# An antibody Fv against the RNA-binding protein KhpA

The starting design is an antibody Fv that sits across a strand and two basic loops of its target, KhpA from Chloroflexota. Its heavy chain (HC) and light chain (LC) are each numbered sequentially.

Target: MEELIRFLAQSLVEEPDRVRVYTKDTRRETIIKLRVAQRDVGRVVGRGGRVANAMRAVLEVTARNHRKPVVLEID

Starting design: VH: QVQLVQSGAEVKKPGASVKVSCKASGYTFTRYEMHWVRQAPGQGLEWMGETDQDDGKTTYNEKFKGKATMTRDTSTSTAYMELSSLRSEDTAVYYCTILIDEGEYKDYWGQGTLVTVSS VL: DIVMTQTPLSLSVTPGQPASISCRSSQSLLNKIGDNYLEWYLQKPGQSPKLLIYKASNRASGVPDRFSGSGSGTDFTLKISRVEAEDVGVYYCFQYANKLFTFGQGTKLEIK

A model of the two together, with the target as the first chain:
Amino acid sequence: MEELIRFLAQSLVEEPDRVRVYTKDTRRETIIKLRVAQRDVGRVVGRGGRVANAMRAVLEVTARNHRKPVVLEID
Amino acid sequence: QVQLVQSGAEVKKPGASVKVSCKASGYTFTRYEMHWVRQAPGQGLEWMGETDQDDGKTTYNEKFKGKATMTRDTSTSTAYMELSSLRSEDTAVYYCTILIDEGEYKDYWGQGTLVTVSS
Amino acid sequence: DIVMTQTPLSLSVTPGQPASISCRSSQSLLNKIGDNYLEWYLQKPGQSPKLLIYKASNRASGVPDRFSGSGSGTDFTLKISRVEAEDVGVYYCFQYANKLFTFGQGTKLEIK
């Protein structure tokens, strides 16, 4: 899951070496955190959140067997 | 061998404050939330709140807002819960607890800290 | 807040007989992938609580198969097929379906 999000984000941004992806677990969900350079936030979110939502859709398919819901957070 | 070790029992007078510690070992401290649970003598369990150990953000049960303050020190893997303006009804055992879900679900609890508030 | 109501609050059971504890939530505990945000805990006398059942129906590691959980949404049941002396203590249901988590009132199990 992390590697998928890292690959997608690195393909979208101007500063791929500043992409960071890590995981936190809450009782209700697993959170994949994506951090990018501030100038790249718009590239990974997209107009109206369209790029972020596309990444969330792909992540949801990849995570179908995960033990709890998986959520993408973009900073 | 995951372990949560709490500070020892405390006896306090009304109006004082107390800070309970919960030292964690055997897992990645910042990956899982720490929860605090109260049990007054002869009473049931009450969830007090939780702290995200990565960013320090806390969610409090409304009953304990303004009474409890939950913090942590990531360099020592220690969670803290402080009670202010103690009253006799704050007399209880206080537990820290986590749930780790790596392969299987496994809960870990501190041994409990008795806080007694009496004049 | 989601209110958790346990019934009965107290049980007295002859060894070897079954026991059943009900837990009802004021809101559905079902998540989008079909799991219930419901756990059962046992607190034996003088001990910290211990997880028995997670996601309404899954036994935690080391929990005997005489314990079973069932139910979905708002109605949940913990069953003990044959009560043993070591099962004495207080049983709690617990929900984490929203940001504010709650325990049921507890059910005290005694041997008669």

The HC lies along the target's strand from T23 to D25, and both chains meet the R67–K68–P69 loop. From the other loop, target R27 reaches between the chains, while target R28 rests against the LC.

All structures and outcomes here are computed predictions, untested by experiment. Each mutant is built on the best design so far and compared with it.

## The heavy chain at target D25 and R67

Q: The mutant with HC R31T and D101G binds about as well as the starting design. True or false?

A: False; it is predicted to bind worse. In CDR-H1, T31 keeps the backbone hydrogen bond to target D25 but loses arginine's salt bridge to it and the contact with target T23. In CDR-H3, G101 gives up salt bridges to target R67 and K68. Lost charge pairing probably matters, though either edit could be responsible.

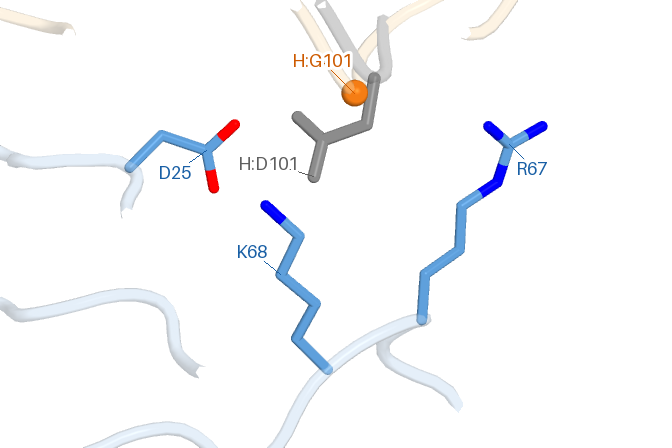
HC D101G near target D25, R67 and K68, with the old side chain in gray, the new in orange and target residues in blue. Here and below, any dashes link polar atoms that lie close in one sampled model; the text follows the consensus of the predictions, so the two can differ.

## The light chain around target R27 and R28

Q: Would LC Y37G with E39Y, both in CDR-L1, disrupt binding?

A: Yes, predicted binding is badly disrupted, and no reliable pose emerges. Y37 had lain against target R28 and hydrogen-bonded to its backbone, while E39 paired with target R27. Replacing that acid with a bulky ring plausibly makes the site less welcoming to arginine.

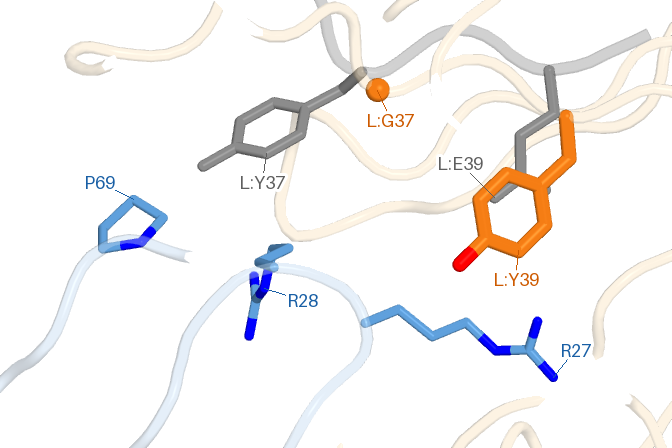
LC Y37G and E39Y near target R27, R28 and P69.

Q: What happens if we go with LC Y37V in CDR-L1, plus Y96R, N98I and F101Y in CDR-L3?

A: Predicted binding gets much weaker, with the pose too uncertain to read. Y96 and F101 had flanked target R27, Y37 had held target R28, and N98 had only grazed it. An arginine at 96 might repel the target's arginines, but no edit is isolated.

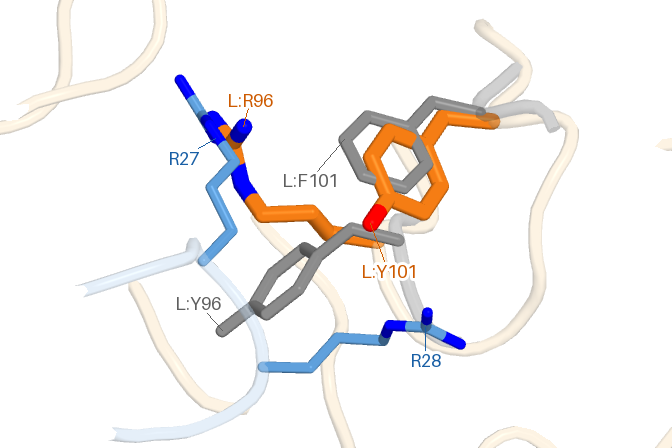
LC Y96R and F101Y near target R27 and R28, with the mutant overlaid on the earlier design's pose.

## CDR-H2 and the CDR3 loops

Q: Do HC D54G, L99N, E102Q and Y105K bring about stronger binding?

A: No; modelled binding roughly matches the best design so far. G54 in CDR-H2 drops a salt bridge to target K24. In CDR-H3, N99 touches target R27 as leucine did, position 102 still makes no lasting contact, and K105 brings positive charge near R27. HC D101 also loses its bridge to target K68. The contacts do not explain why these losses cost so little.

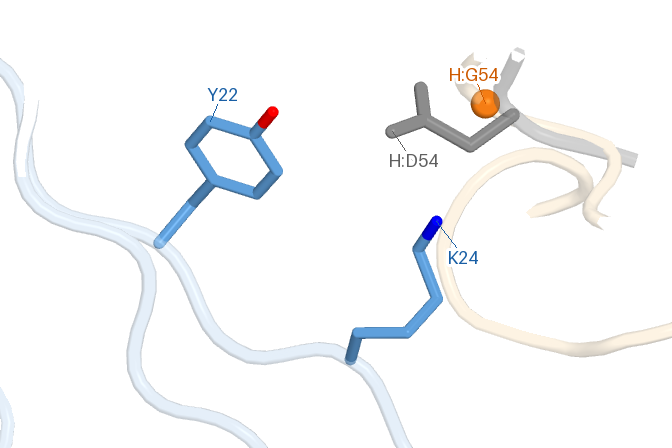
HC D54G near target Y22 and K24.

Q: Do HC D55N and LC Y96V cost us anything?

A: No cost; predicted binding holds about level. Position 55 in CDR-H2 only skims the target with either residue, and V96 still contacts target R27, suggesting that a ring is not essential there. HC E33 gains a salt bridge to target K24, perhaps offsetting the contacts that HC R31 and Y32 lose with target D25.

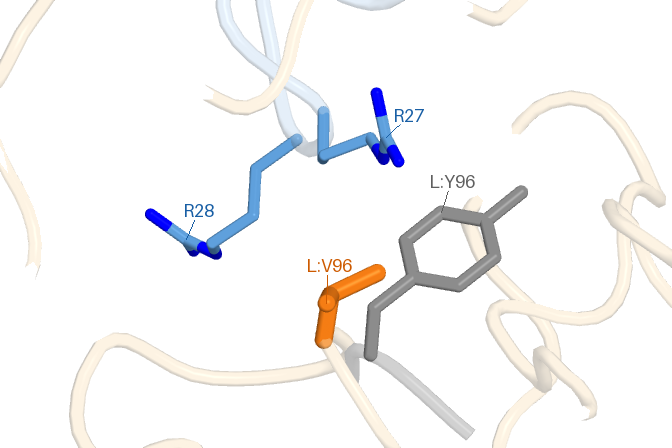
LC Y96V near target R27 and R28.

Q: Does combining LC Y37S, F94Y, Y96R and A97V improve binding, or is it a liability?

A: It is a large predicted liability, leaving no dependable pose. F94 and Y96 in CDR-L3 had lined the site for target R27, while Y37 and A97 hydrogen-bonded to target R28. Both mutants carrying Y96R fare badly, which fits charge repulsion, although both also change Y37 and other residues.

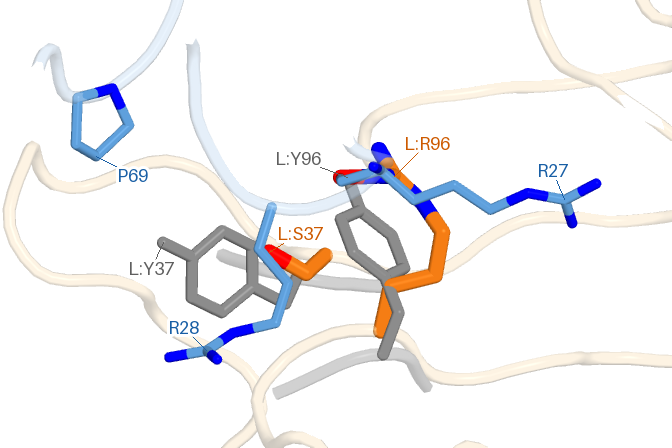
LC Y96R and Y37S near target R27, R28 and P69.

Q: The LC A97R mutant and the best design so far bind about equally. True or false?

A: True, about equally in the prediction. The backbone hydrogen bond from A97 to target R28 disappears, and R97 only brushes that residue. This bond seems dispensable, and the new charge may stay too peripheral to matter.

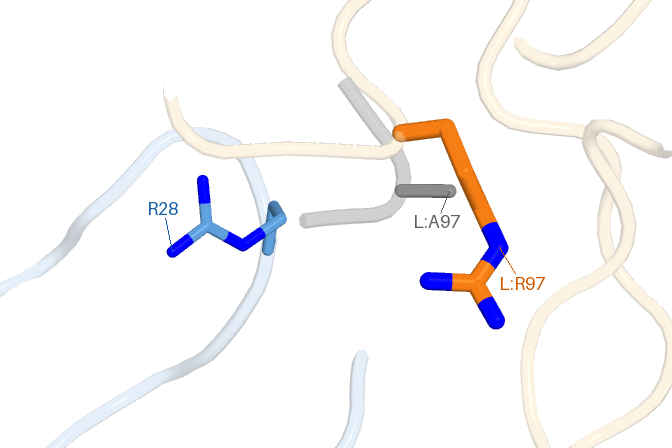
LC A97R near target R28.

Q: Would LC D35Q, E39L, Y96N and N98R disrupt binding?

A: Yes, binding is predicted to suffer. Q35 in CDR-L1 gains a hydrogen bond to the backbone of target R67, N96 still touches target R27, and R98 only grazes target R28. However, L39 cannot form the salt bridge to R27, and LC Y41 loses its hydrogen bond to that arginine. As with E39Y, the missing acid is a reasonable suspect.

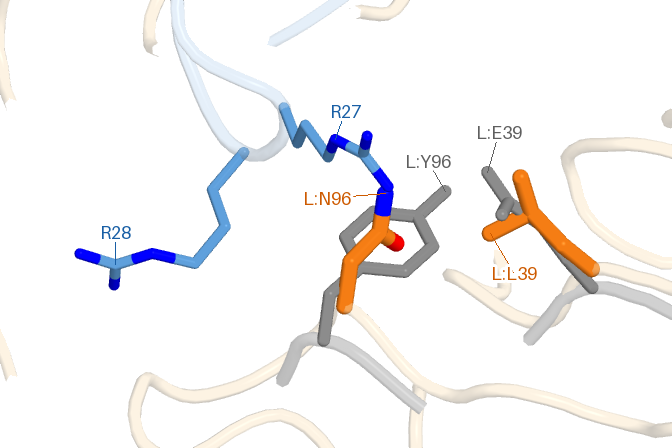
LC Y96N and E39L near target R27 and R28.

## The CDR1 loops and their neighbors

Q: What happens if we go with HC R31I and H35E, plus LC K32L and F101V?

A: Predicted binding gets weaker. HC E35 adds a salt bridge to target R27 where histidine simply touched it, but HC I31 keeps only its backbone bond to target D25. LC L32 loses contact with target P69, and LC V101 with R27. The added charge pair apparently cannot cover these losses.

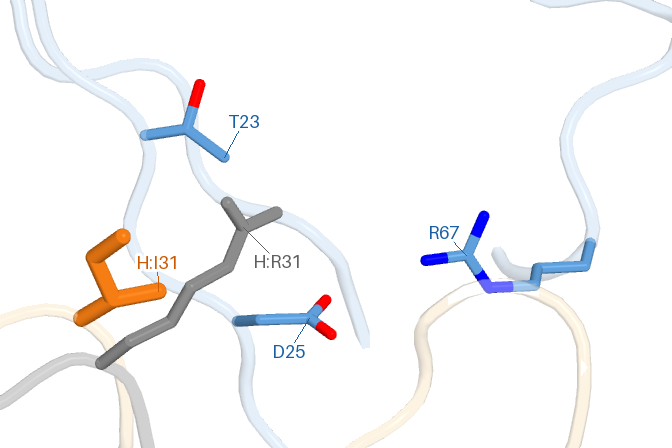
HC R31I near target T23, D25 and R67.

Q: Do HC E33L and LC I33F bring about stronger binding?

A: Yes, stronger binding is predicted, and this becomes the best design so far. In CDR-H1, glutamate had touched target T26, and leucine reaches both T26 and K24. In CDR-L1, phenylalanine rests on target P69, where isoleucine had touched K68 and P69. Nonpolar contact with lysine's carbon chain or proline's ring may help, but neither edit is tested alone.

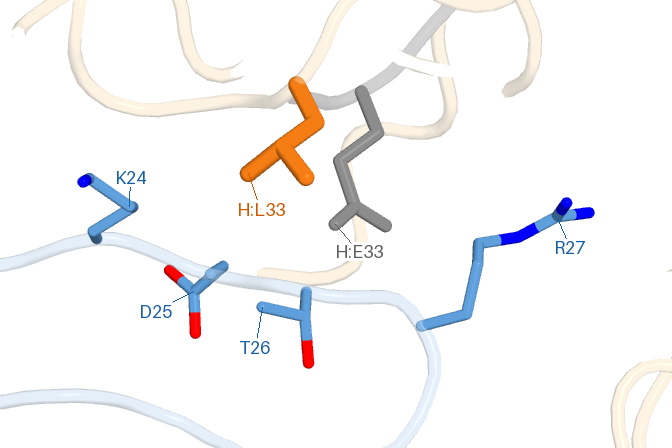
HC E33L near target K24, D25, T26 and R27.

Q: Do HC L33A and K106I, with LC Y37N and F101Y, cost us anything?

A: No, predicted binding gains, and all four edits carry forward. HC A33 keeps the contact with target T26 and adds a backbone hydrogen bond to target D25. It no longer touches target K24, which now pairs with HC D54 and D55, perhaps because alanine leaves more room. HC 106 in CDR-H3 has no steady contact either way. LC N37 lets go of target R28, while LC Y101 meets R28 where phenylalanine had met target R27. Credit cannot be divided, but LC Y37 is evidently replaceable in this setting.

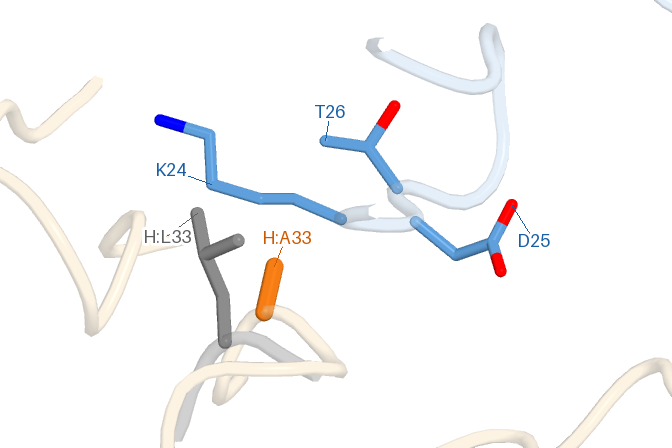
HC L33A near target K24, D25 and T26.

## CDR-H3 and CDR-H2

Q: Does HC D107A improve binding, or is it a liability?

A: It improves predicted binding and is kept. Neither residue at this CDR-H3 position makes lasting contact with the target, and the only contact change is that LC F33 leaves target R67. The contacts do not explain the gain.

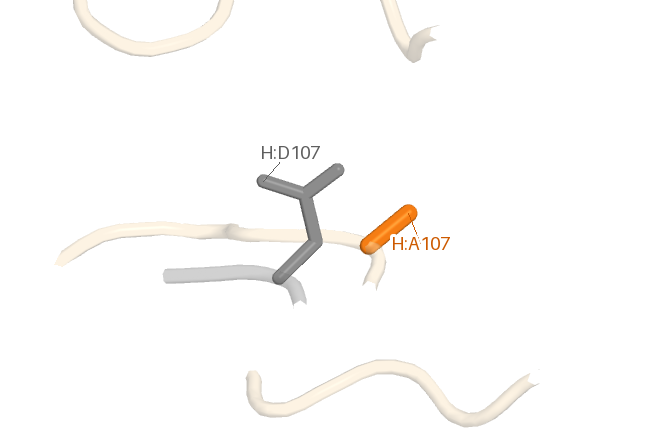
HC D107A, with no target residue close enough to be drawn.

Q: The HC D54F mutant and the best design so far bind about equally. True or false?

A: False; it is predicted to bind far worse. D54 had hydrogen-bonded to target Y22 and formed a salt bridge with target K24. Phenylalanine does neither, lying instead against target Y22, K33 and R35. Since glycine was tolerated in an earlier combination, the ring's bulk may matter as well as the lost charge.

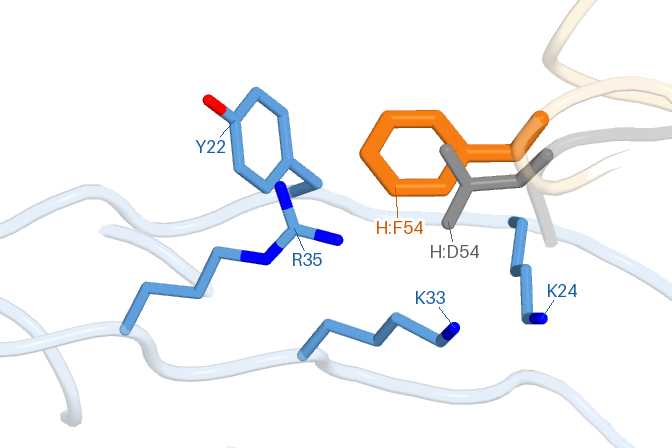
HC D54F near target Y22, K24, K33 and R35.

Q: Would HC D101S disrupt binding?

A: Yes, modelled binding weakens. Serine hydrogen-bonds to target D25, easing a contact between like charges, but gives up the salt bridges to target R67 and K68. LC K32 also loses its hold on target E60 and P69. This single edit suggests that the acid is worth having, in agreement with the mutant carrying D101G.

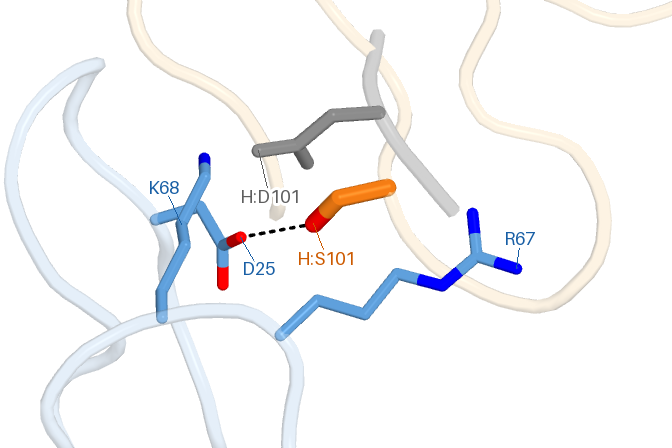
HC D101S near target D25, R67 and K68.

## CDR-L3 and CDR-H1

Q: What happens if we go with LC K99Q?

A: Nothing really; predicted binding is roughly unchanged. Lysine and glutamine both just skim target R28 from CDR-L3, so charge here probably matters little.

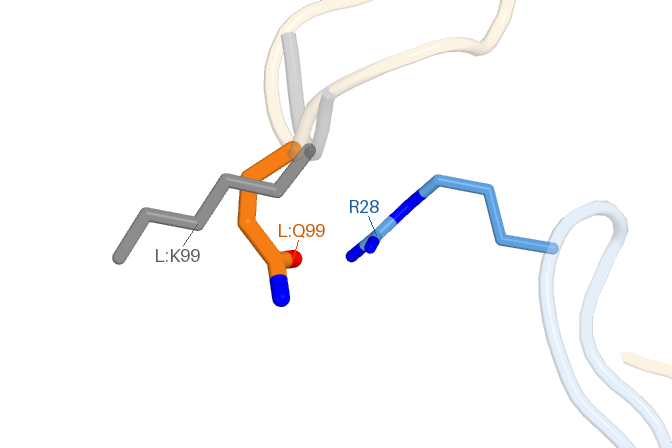
LC K99Q near target R28.

Q: Do HC Y32A and LC Y96L bring about stronger binding?

A: No, predicted binding weakens sharply. LC L96 keeps contact with target R27 and R28 and adds a backbone hydrogen bond to R28. HC A32 hardly reaches target D25, which tyrosine had pressed against, and HC D101 loses its backbone bond to target R67. Valine was tolerated at LC 96 earlier, so Y32A is the likelier cause, though it is not isolated.

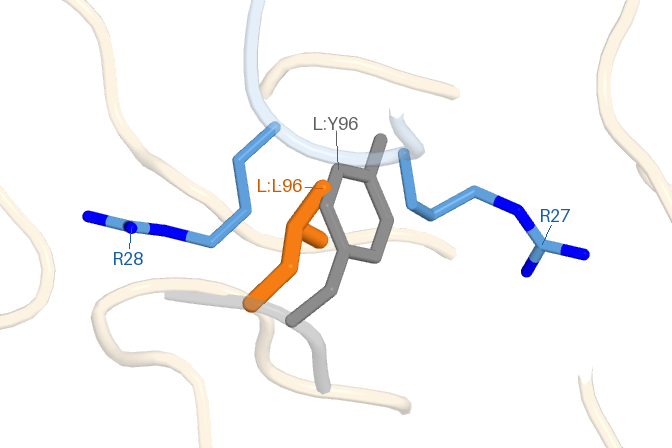
LC Y96L near target R27 and R28.

## What KhpA wants from a binder

The best design overall carries HC E33A, K106I and D107A with LC I33F, Y37N and F101Y. It is predicted to bind far better than the start, with moderate confidence in its interface.

Final design: VH: QVQLVQSGAEVKKPGASVKVSCKASGYTFTRYAMHWVRQAPGQGLEWMGETDQDDGKTTYNEKFKGKATMTRDTSTSTAYMELSSLRSEDTAVYYCTILIDEGEYIAYWGQGTLVTVSS VL: DIVMTQTPLSLSVTPGQPASISCRSSQSLLNKFGDNNLEWYLQKPGQSPKLLIYKASNRASGVPDRFSGSGSGTDFTLKISRVEAEDVGVYYCFQYANKLYTFGQGTKLEIK

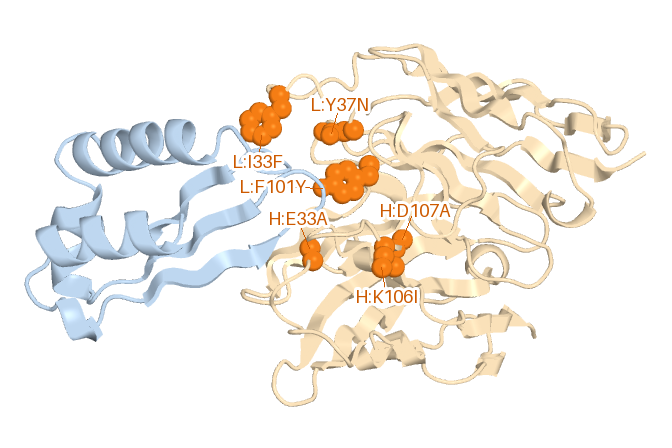
The whole final complex, with the target in pale blue, the binder in pale orange and side chains that differ from the start as orange spheres.

The predictions favor acids facing the target's basic residues: HC D101 for R67 and K68, LC E39 for R27, and HC D52, D54 and D55 around K24. Single edits support D101 and D54 most directly.

Along the target's strand, they favor HC R31 and Y32 against D25, with a small, uncharged residue at HC 33. The best design also surrounds target R27 and R28 with LC Y96 and Y101, and covers target P69 with LC K32 and F33, though that evidence comes from combined edits. Alanine is favored over aspartate at HC 107 for reasons the contacts leave open, while LC 97 and 99 appear permissive.

The predictions argue against a bulky ring at HC 54 and against removing the acid at HC 101. Less conclusively, they warn against losing LC E39, shrinking HC Y32 or placing arginine at LC 96.